Mutating an antibody Fv against peptide methionine sulfoxide reductase MsrB

Target, MsrB: MLTWKDIINFSVNGNLKPDKCIEKSEAEWQSQLTPEQYRITRLKGTERPHSGDMCTSHEAGIYSCICCGTLLFDSTIKFSSGTGWPSFTQPIKENAVKYEKDSSLGMIRVEIMCNTCDSHLGHVFPDGPEPSGLRYCVNSESLQLEKK

Starting Fv: VH: DVQLQESGPSLVKPSQTLSLTCSVTGDLILVPEWSWIRKFPGNRLEYMGFVFFGEFTVYNPSLKSRISITRDTSKNQYYLDLNSVTTEDTATYYCANFMGGYWGQGTLVTVSA VL: DIVLTQSPATLSVTPGNSVSLSCRASQSVSNSLHWYQQKSHESPRLLIKYASSRLSGIPSRFSGSGSGTDFTLSINSVETEDFGMYFCQQIYRQHKTFGGGTKLEIK

Predicted complex (target, then binder):
């Protein structure tokens, strides 16, 4: 189980190797994604709060990267954070998510990305519920739910 | 650790704008979203609003026509402006992070002629 | 608005005894409920996040339970420093609301 110390270590000292890497040109990404998906995942945009049903959904399944299909989060670790964005306590695998320091917008945060294709997902914070204490705050436009 | 400190006037006249500043120091990575809360006489707490990621504001619907929460990106400060105040706006005002783990010490603001 | 109803409004207890404080929501808030303590002349202090997750540094005599609409804060063996106001807060919706509070006082 990842902890905040692990997240800080990854953001400073480097991330785990992904199982595979997927690279495409920006034109290839644009052709497969809606304009909003492209803006959020490839241009590091932030969706408006409550931009879709995913924030409050309780459906069982696996959340995967909208860009490359890599499995990112299990529905069993999703929780309601009151933020207006989907929230999770852990990734589905320790190497599924990549972490980088983000000093944009005049704050210091830790950006989360798909470790396979560098899709922007959102940010991770140390204010989540036990046992991890982590809140992965994820743009719903970065995810797709694979029902079980 | 993170420290929050409210500052501003302790007395405001009716119909004026109440303006408060929250100054944040310490480990900013721990306090990603900022809120204003007030406590009325009689121990009633009211959530006033918050700003996410410095971009998106969400206000208490009862205050939406009078409230503004803003941030100075260069100073690590949040601002509360509450327009057209009445004596019913007399309260202790707190800044806090969104999740509620860090609070300022509070500042009492009295609205009277 | 999601209304949170706390009961009792006042709870008198002899130190050493155990108490339970109730918070009921007007609609389901899942586990998105926090508990705060506020002593006289102090800022609110977050005790329990997400219904049952005790914050670091909070004594183990405090525990939270419940989900949906009915929530309980339990204090085992109340100590003299525990007297004060206790508030629940829902964070399920963006417009967050507080309960009216329970005053815990010495019997």

The site was made mostly of MsrB loops. VH aromatics surrounded target Trp85, VH Glu33 formed a salt bridge with target Arg135, and VL lay along target Phe79–Thr83 and Gly128–Glu130. Below, binder residues carry VH or VL, and unprefixed residues belong to MsrB. Numbering is sequential along each chain. All structures and binding outcomes were computed, and none was measured.

1. VL Arg54His replaced a CDR-L2 arginine that only grazed Glu130. The design ranked better and became the working design. The histidine rested against Glu130 and hydrogen-bonded to it through its own backbone, so close fit may have mattered more than opposite charge.

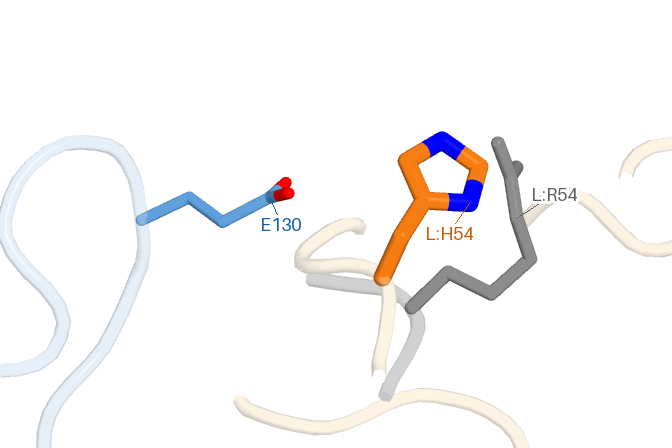
VL Arg54His beside Glu130, with the old side chain gray, the new one orange and the target blue. Dashes in these pictures mark polar contacts in a single prediction; a bond that most other predictions lack is treated as absent in the text.

2. VH Phe50Met + Phe53Tyr + Phe98His changed rings that respectively brushed Gly82, touched Met107 and touched Thr83. Predicted affinity held about level, and the working design stayed. VH Tyr53 added Arg109 and VH His98 bonded to the Ser81 backbone, but contacts lost elsewhere, with Leu105 and His50, perhaps offset these gains.

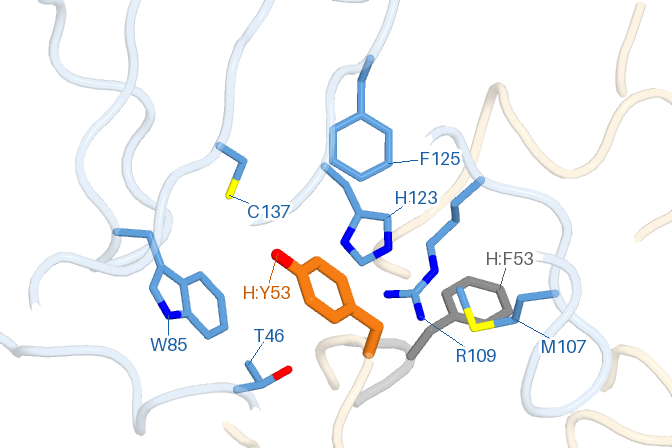
VH Phe53Tyr among Trp85, Met107 and Arg109.

3. VL Ser53Arg altered a CDR-L2 serine that lay against Glu130 and hydrogen-bonded to its backbone. The design ranked far worse. No reliable binding pose emerged; possibly arginine was too bulky for this close approach.

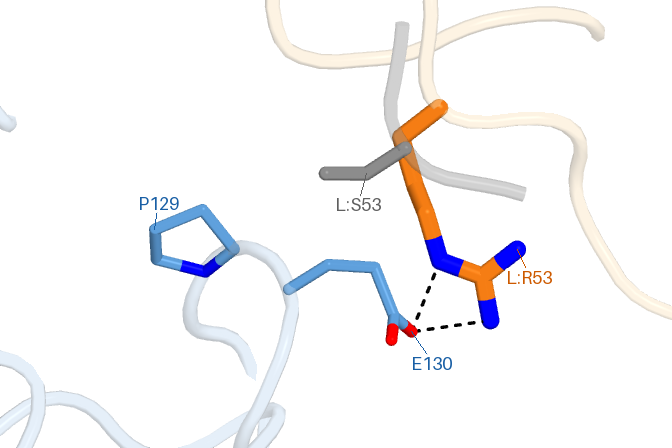
VL Ser53Arg near Pro129 and Glu130.

4. VH Ile29Leu + VH Phe52Arg + VL Arg93Lys replaced an isoleucine on Trp4 and Ile108, a phenylalanine on Thr83 and Trp85, and an arginine skimming Gly82. Predicted affinity fell. VH Leu29 traded Trp4 for Arg109, and VH Arg52 brought positive charge near Arg135. Either the lost packing or the repulsion could have been responsible.

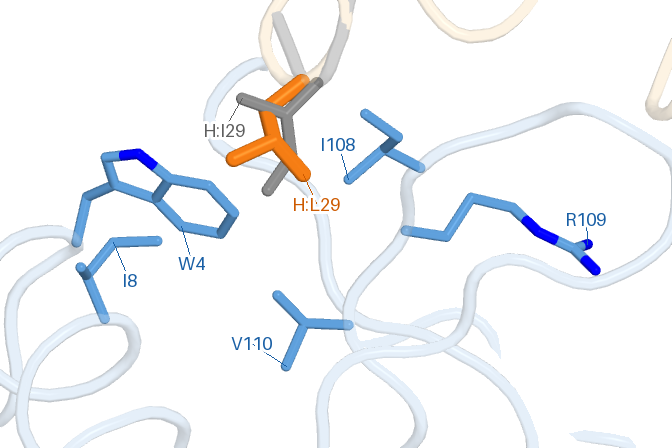
VH Ile29Leu with Trp4, Ile108 and Arg109.

5. VH Glu33Gly + VH Phe53Val + VL Tyr50Pro changed the partner of Arg135, a ring on Met107, and a ring spanning Phe79, Gly128 and Pro129. The modelled interface deteriorated sharply, and the Fv could not be placed with confidence. Removing a salt bridge and two aromatics together probably left too little support.

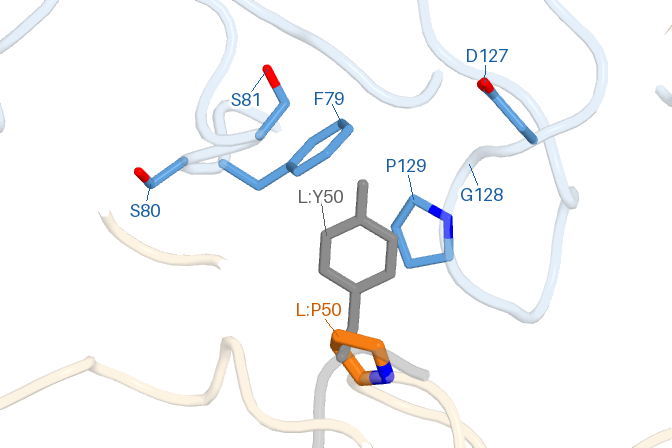
VL Tyr50Pro facing Phe79, Gly128 and Pro129.

6. VH Phe53Arg + VL Ser30Asp + VL Lys49His replaced the ring on Met107, a serine with no lasting contact, and a framework lysine bonded to the Gly128 backbone. Predicted affinity rose, and all three were carried forward. VH Arg53 lay on Trp85 and hydrogen-bonded to Asn139, VL Asp30 bonded to His58 and Ser80, and VL His49 kept Gly128 while adding Pro129. Arginine can both stack on aromatics and donate hydrogen bonds, and together the gains apparently outweighed its nearness to the like-charged Arg109.

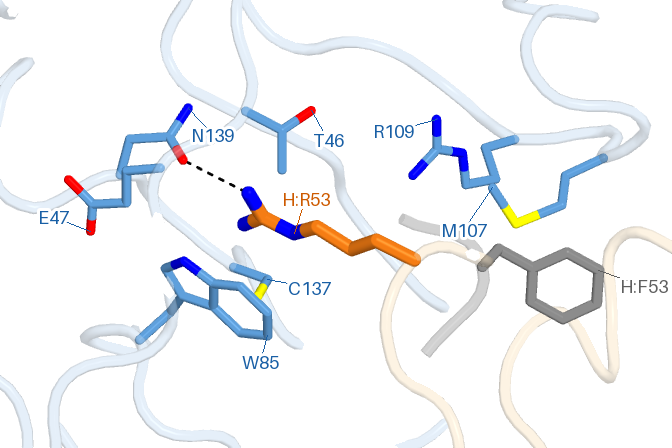
VH Phe53Arg among Trp85, Arg109 and Asn139.

7. VH Arg53Ile + VL Asp30Gln + VL His54Val changed the residues on Trp85 and Asn139, on His58 and Ser80, and on Glu130. The combination ranked worse. VL Gln30 kept both hydrogen bonds, but VH Ile53 shifted to Leu105, Met107 and Arg109, and VL Val54 hardly reached Glu130. The bonds lost at these last two positions seemed the likelier cause.

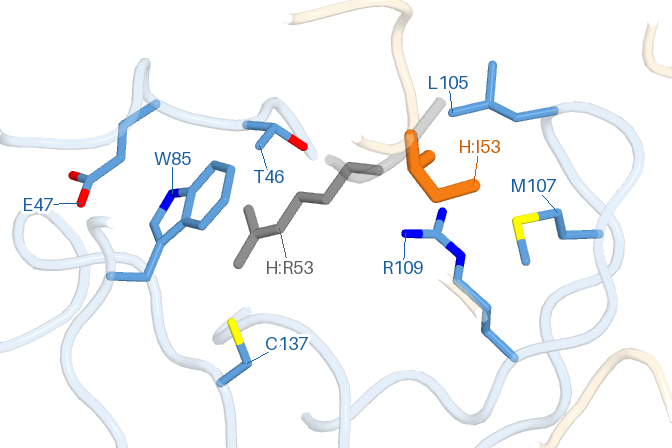
VH Arg53Ile with Trp85, Leu105, Met107 and Arg109.

8. VH Gly54Glu + VH Glu55Thr + VL Ser32Thr replaced a glycine grazing Met107, a glutamate on Thr46 and Leu105, and a serine bonded to the Ser80 backbone. Predicted affinity fell steeply. With no trustworthy pose, contacts could not explain why, though enlarging two small residues may have caused crowding.

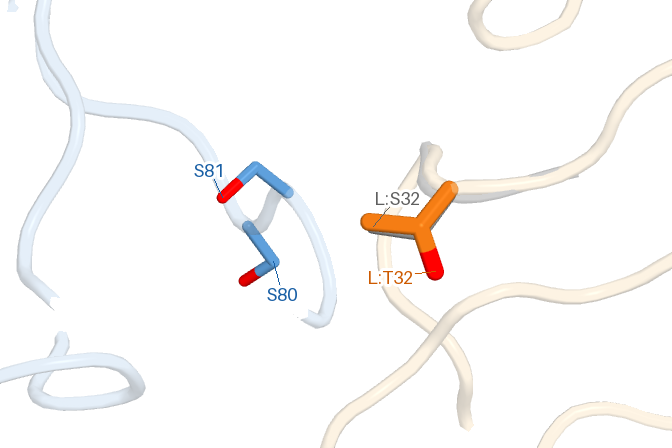
VL Ser32Thr, laid onto the earlier design's pose, beside Ser80 and Ser81.

9. VH Glu33Asp + VH Arg53Phe + VL His49Lys shortened the partner of Arg135 and reverted the arginine on Trp85 and Asn139 and the histidine on Gly128 and Pro129. The ranking was essentially unchanged, so the working design stood. VH Asp33 scarcely reached Arg135, while VH Phe53 covered Trp85, Met107, Arg109 and Phe125. Broader packing may have compensated for the lost polar bonds.

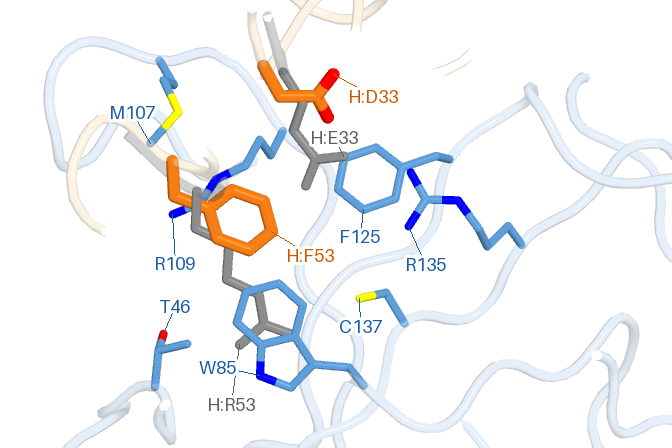
VH Arg53Phe + Glu33Asp with Trp85, Phe125 and Arg135.

10. VH Phe52Pro + VL His49Lys + VL Tyr92Phe changed residues on Thr83 and Trp85, on Gly128 and Pro129, and on Thr56 and Ser80. The modelled interface improved, giving a new working design. The new residues kept only Trp85, Gly128 and Ser80, respectively, but VH Glu33 gained Phe125 and the VH Arg53 backbone bonded to Arg109. Proline may have favorably shaped CDR-H2, although its effect was not isolated.

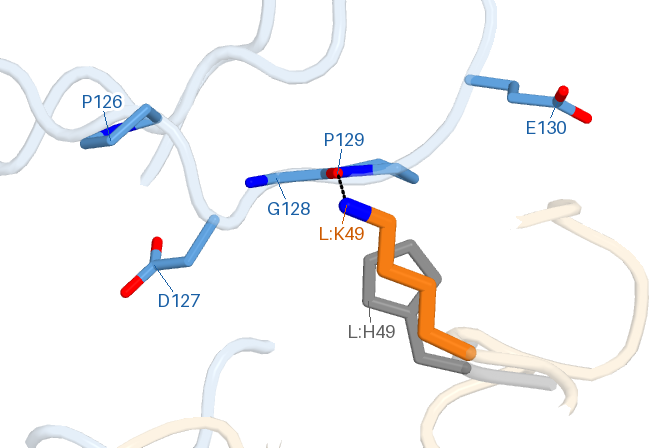
VL His49Lys beside Gly128 and Pro129.

11. VH Glu33Ile + VH Phe56His + VL Tyr50Asn replaced the partner of Arg135, a ring against Thr46, Arg48, Pro49 and Trp85, and the tyrosine across Phe79, Gly128 and Pro129. This design ranked far worse and yielded no dependable pose. The salt bridge was no longer possible, and smaller polar residues probably replaced the rings' packing poorly.

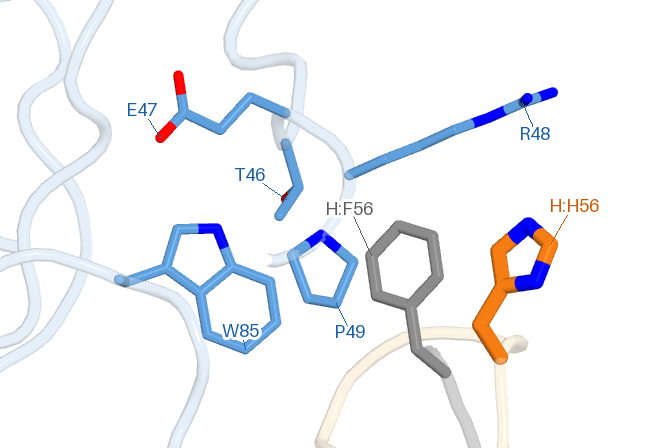
VH Phe56His, laid onto the earlier design's pose, near Thr46, Arg48, Pro49 and Trp85.

12. VH Pro32Val altered a CDR-H1 proline touching Arg109 and Phe125. Predicted affinity rose, and the mutation joined the working design. Valine kept only Arg109, but VH Glu55 gained packing against Thr46 and Arg109, suggesting an indirect benefit as the loops resettled.

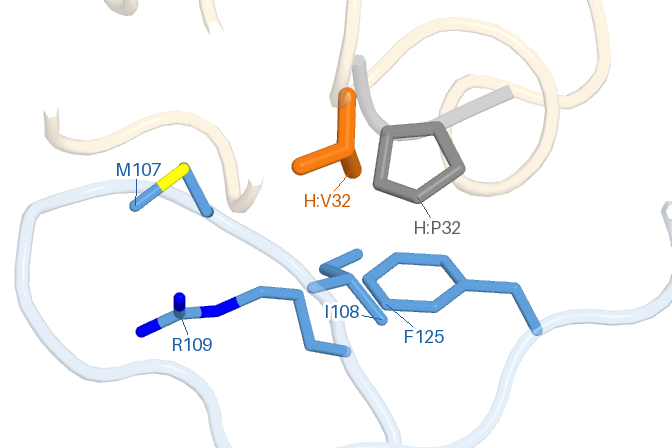
VH Pro32Val with Arg109 and Phe125.

13. VL Tyr50Ser changed only the CDR-L2 ring on Phe79, Gly128 and Pro129. The modelled interface deteriorated severely. Serine just brushed Pro129, and VL Asp30, VL Ser53 and VL His54 each lost a contact. The ring therefore seemed to brace VL across two target loops, consistent with designs 5 and 11.

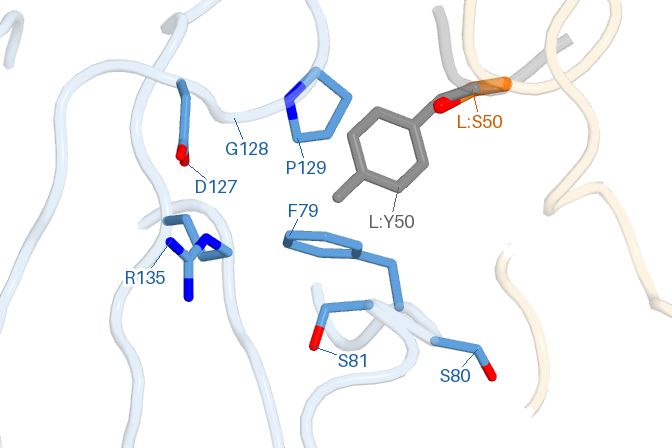
VL Tyr50Ser opposite Phe79, Gly128 and Pro129.

14. VH Ile29Phe + Glu55Ser + Met99Asn replaced an isoleucine on Trp4 and Arg109, a glutamate bonded to Thr46 and salt-bridged to Arg109, and a methionine on Asp127. A large fall in predicted affinity followed. VH Phe29 added Ile8, Ile108 and Val110, and VH Asn99 stayed on Asp127, but VH Ser55 held no stable contact. Losing the glutamate plausibly outweighed the extra packing.

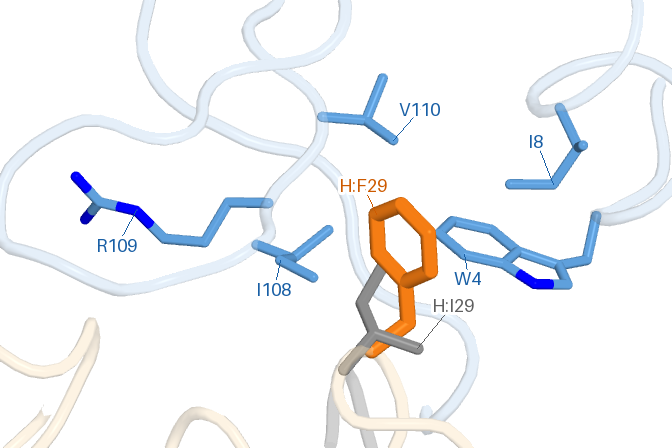
VH Ile29Phe among Trp4, Ile8, Ile108 and Val110.

15. VH Val31Ile + VH Pro52Leu + VL Phe92Tyr changed a valine without lasting contact, the proline on Trp85 and the ring on Ser80. The result ranked far worse. VH Leu52 added Thr83 and VL Tyr92 added Thr56, yet contacts with Arg109, Arg135 and Glu130 disappeared elsewhere. Undoing two mutations of design 10 may have disturbed how the loops sat.

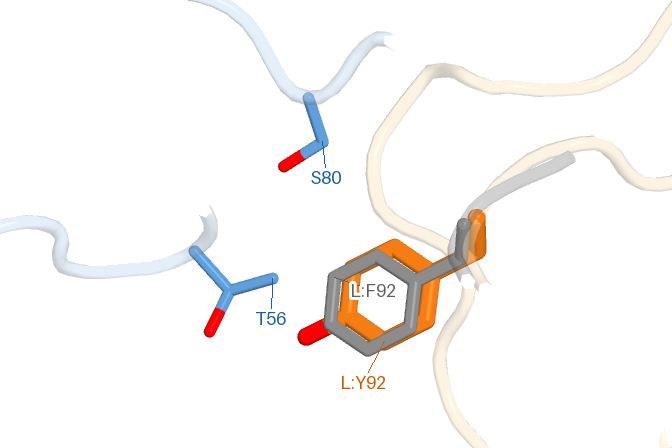
VL Phe92Tyr beside Thr56 and Ser80.

Design 12 was the best overall, ranking far better than the start with a confidently predicted interface. It carried VH Pro32Val + Phe52Pro + Phe53Arg and VL Ser30Asp + Arg54His + Tyr92Phe, with VL Lys49 restored.

Final Fv: VH: DVQLQESGPSLVKPSQTLSLTCSVTGDLILVVEWSWIRKFPGNRLEYMGFVPRGEFTVYNPSLKSRISITRDTSKNQYYLDLNSVTTEDTATYYCANFMGGYWGQGTLVTVSA VL: DIVLTQSPATLSVTPGNSVSLSCRASQSVDNSLHWYQQKSHESPRLLIKYASSHLSGIPSRFSGSGSGTDFTLSINSVETEDFGMYFCQQIFRQHKTFGGGTKLEIK

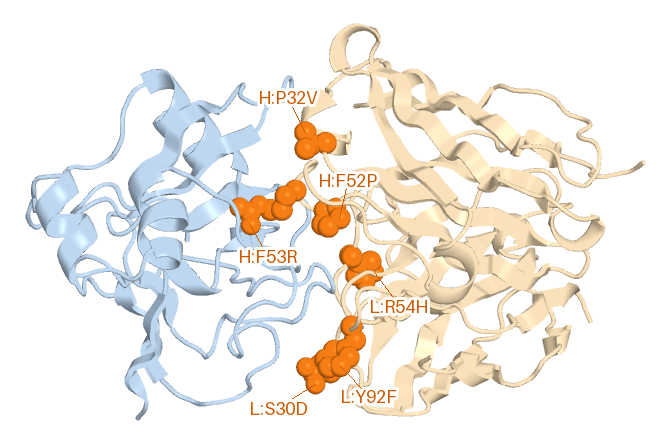
The final complex, with MsrB pale blue, the Fv pale orange and side chains differing from the start as orange spheres.

The predictions favored aromatic packing surrounded by polar bonds. Single mutations gave the clearest evidence: tyrosine at VL 50 across Phe79 and Pro129, a small serine at VL 53 and histidine at VL 54 beside Glu130, and valine at VH 32.

Combined mutations suggested, less firmly, VH Pro52, VH Arg53 and VH Phe56 around Trp85, glutamates at VH 33 and VH 55 facing Arg135 and Arg109, a hydrogen-bonding side chain at VL 30, and phenylalanine at VL 92. Aromatics at VH 53 and aspartate at VH 33 were tolerated in combination.

The predictions argued against shrinking the VL 50 ring, placing arginine at VL 53 and, more tentatively, removing either acid or putting positive charge at VH 52 near Arg135. Extra contacts at a mutated residue were a poor guide when others were lost across the interface.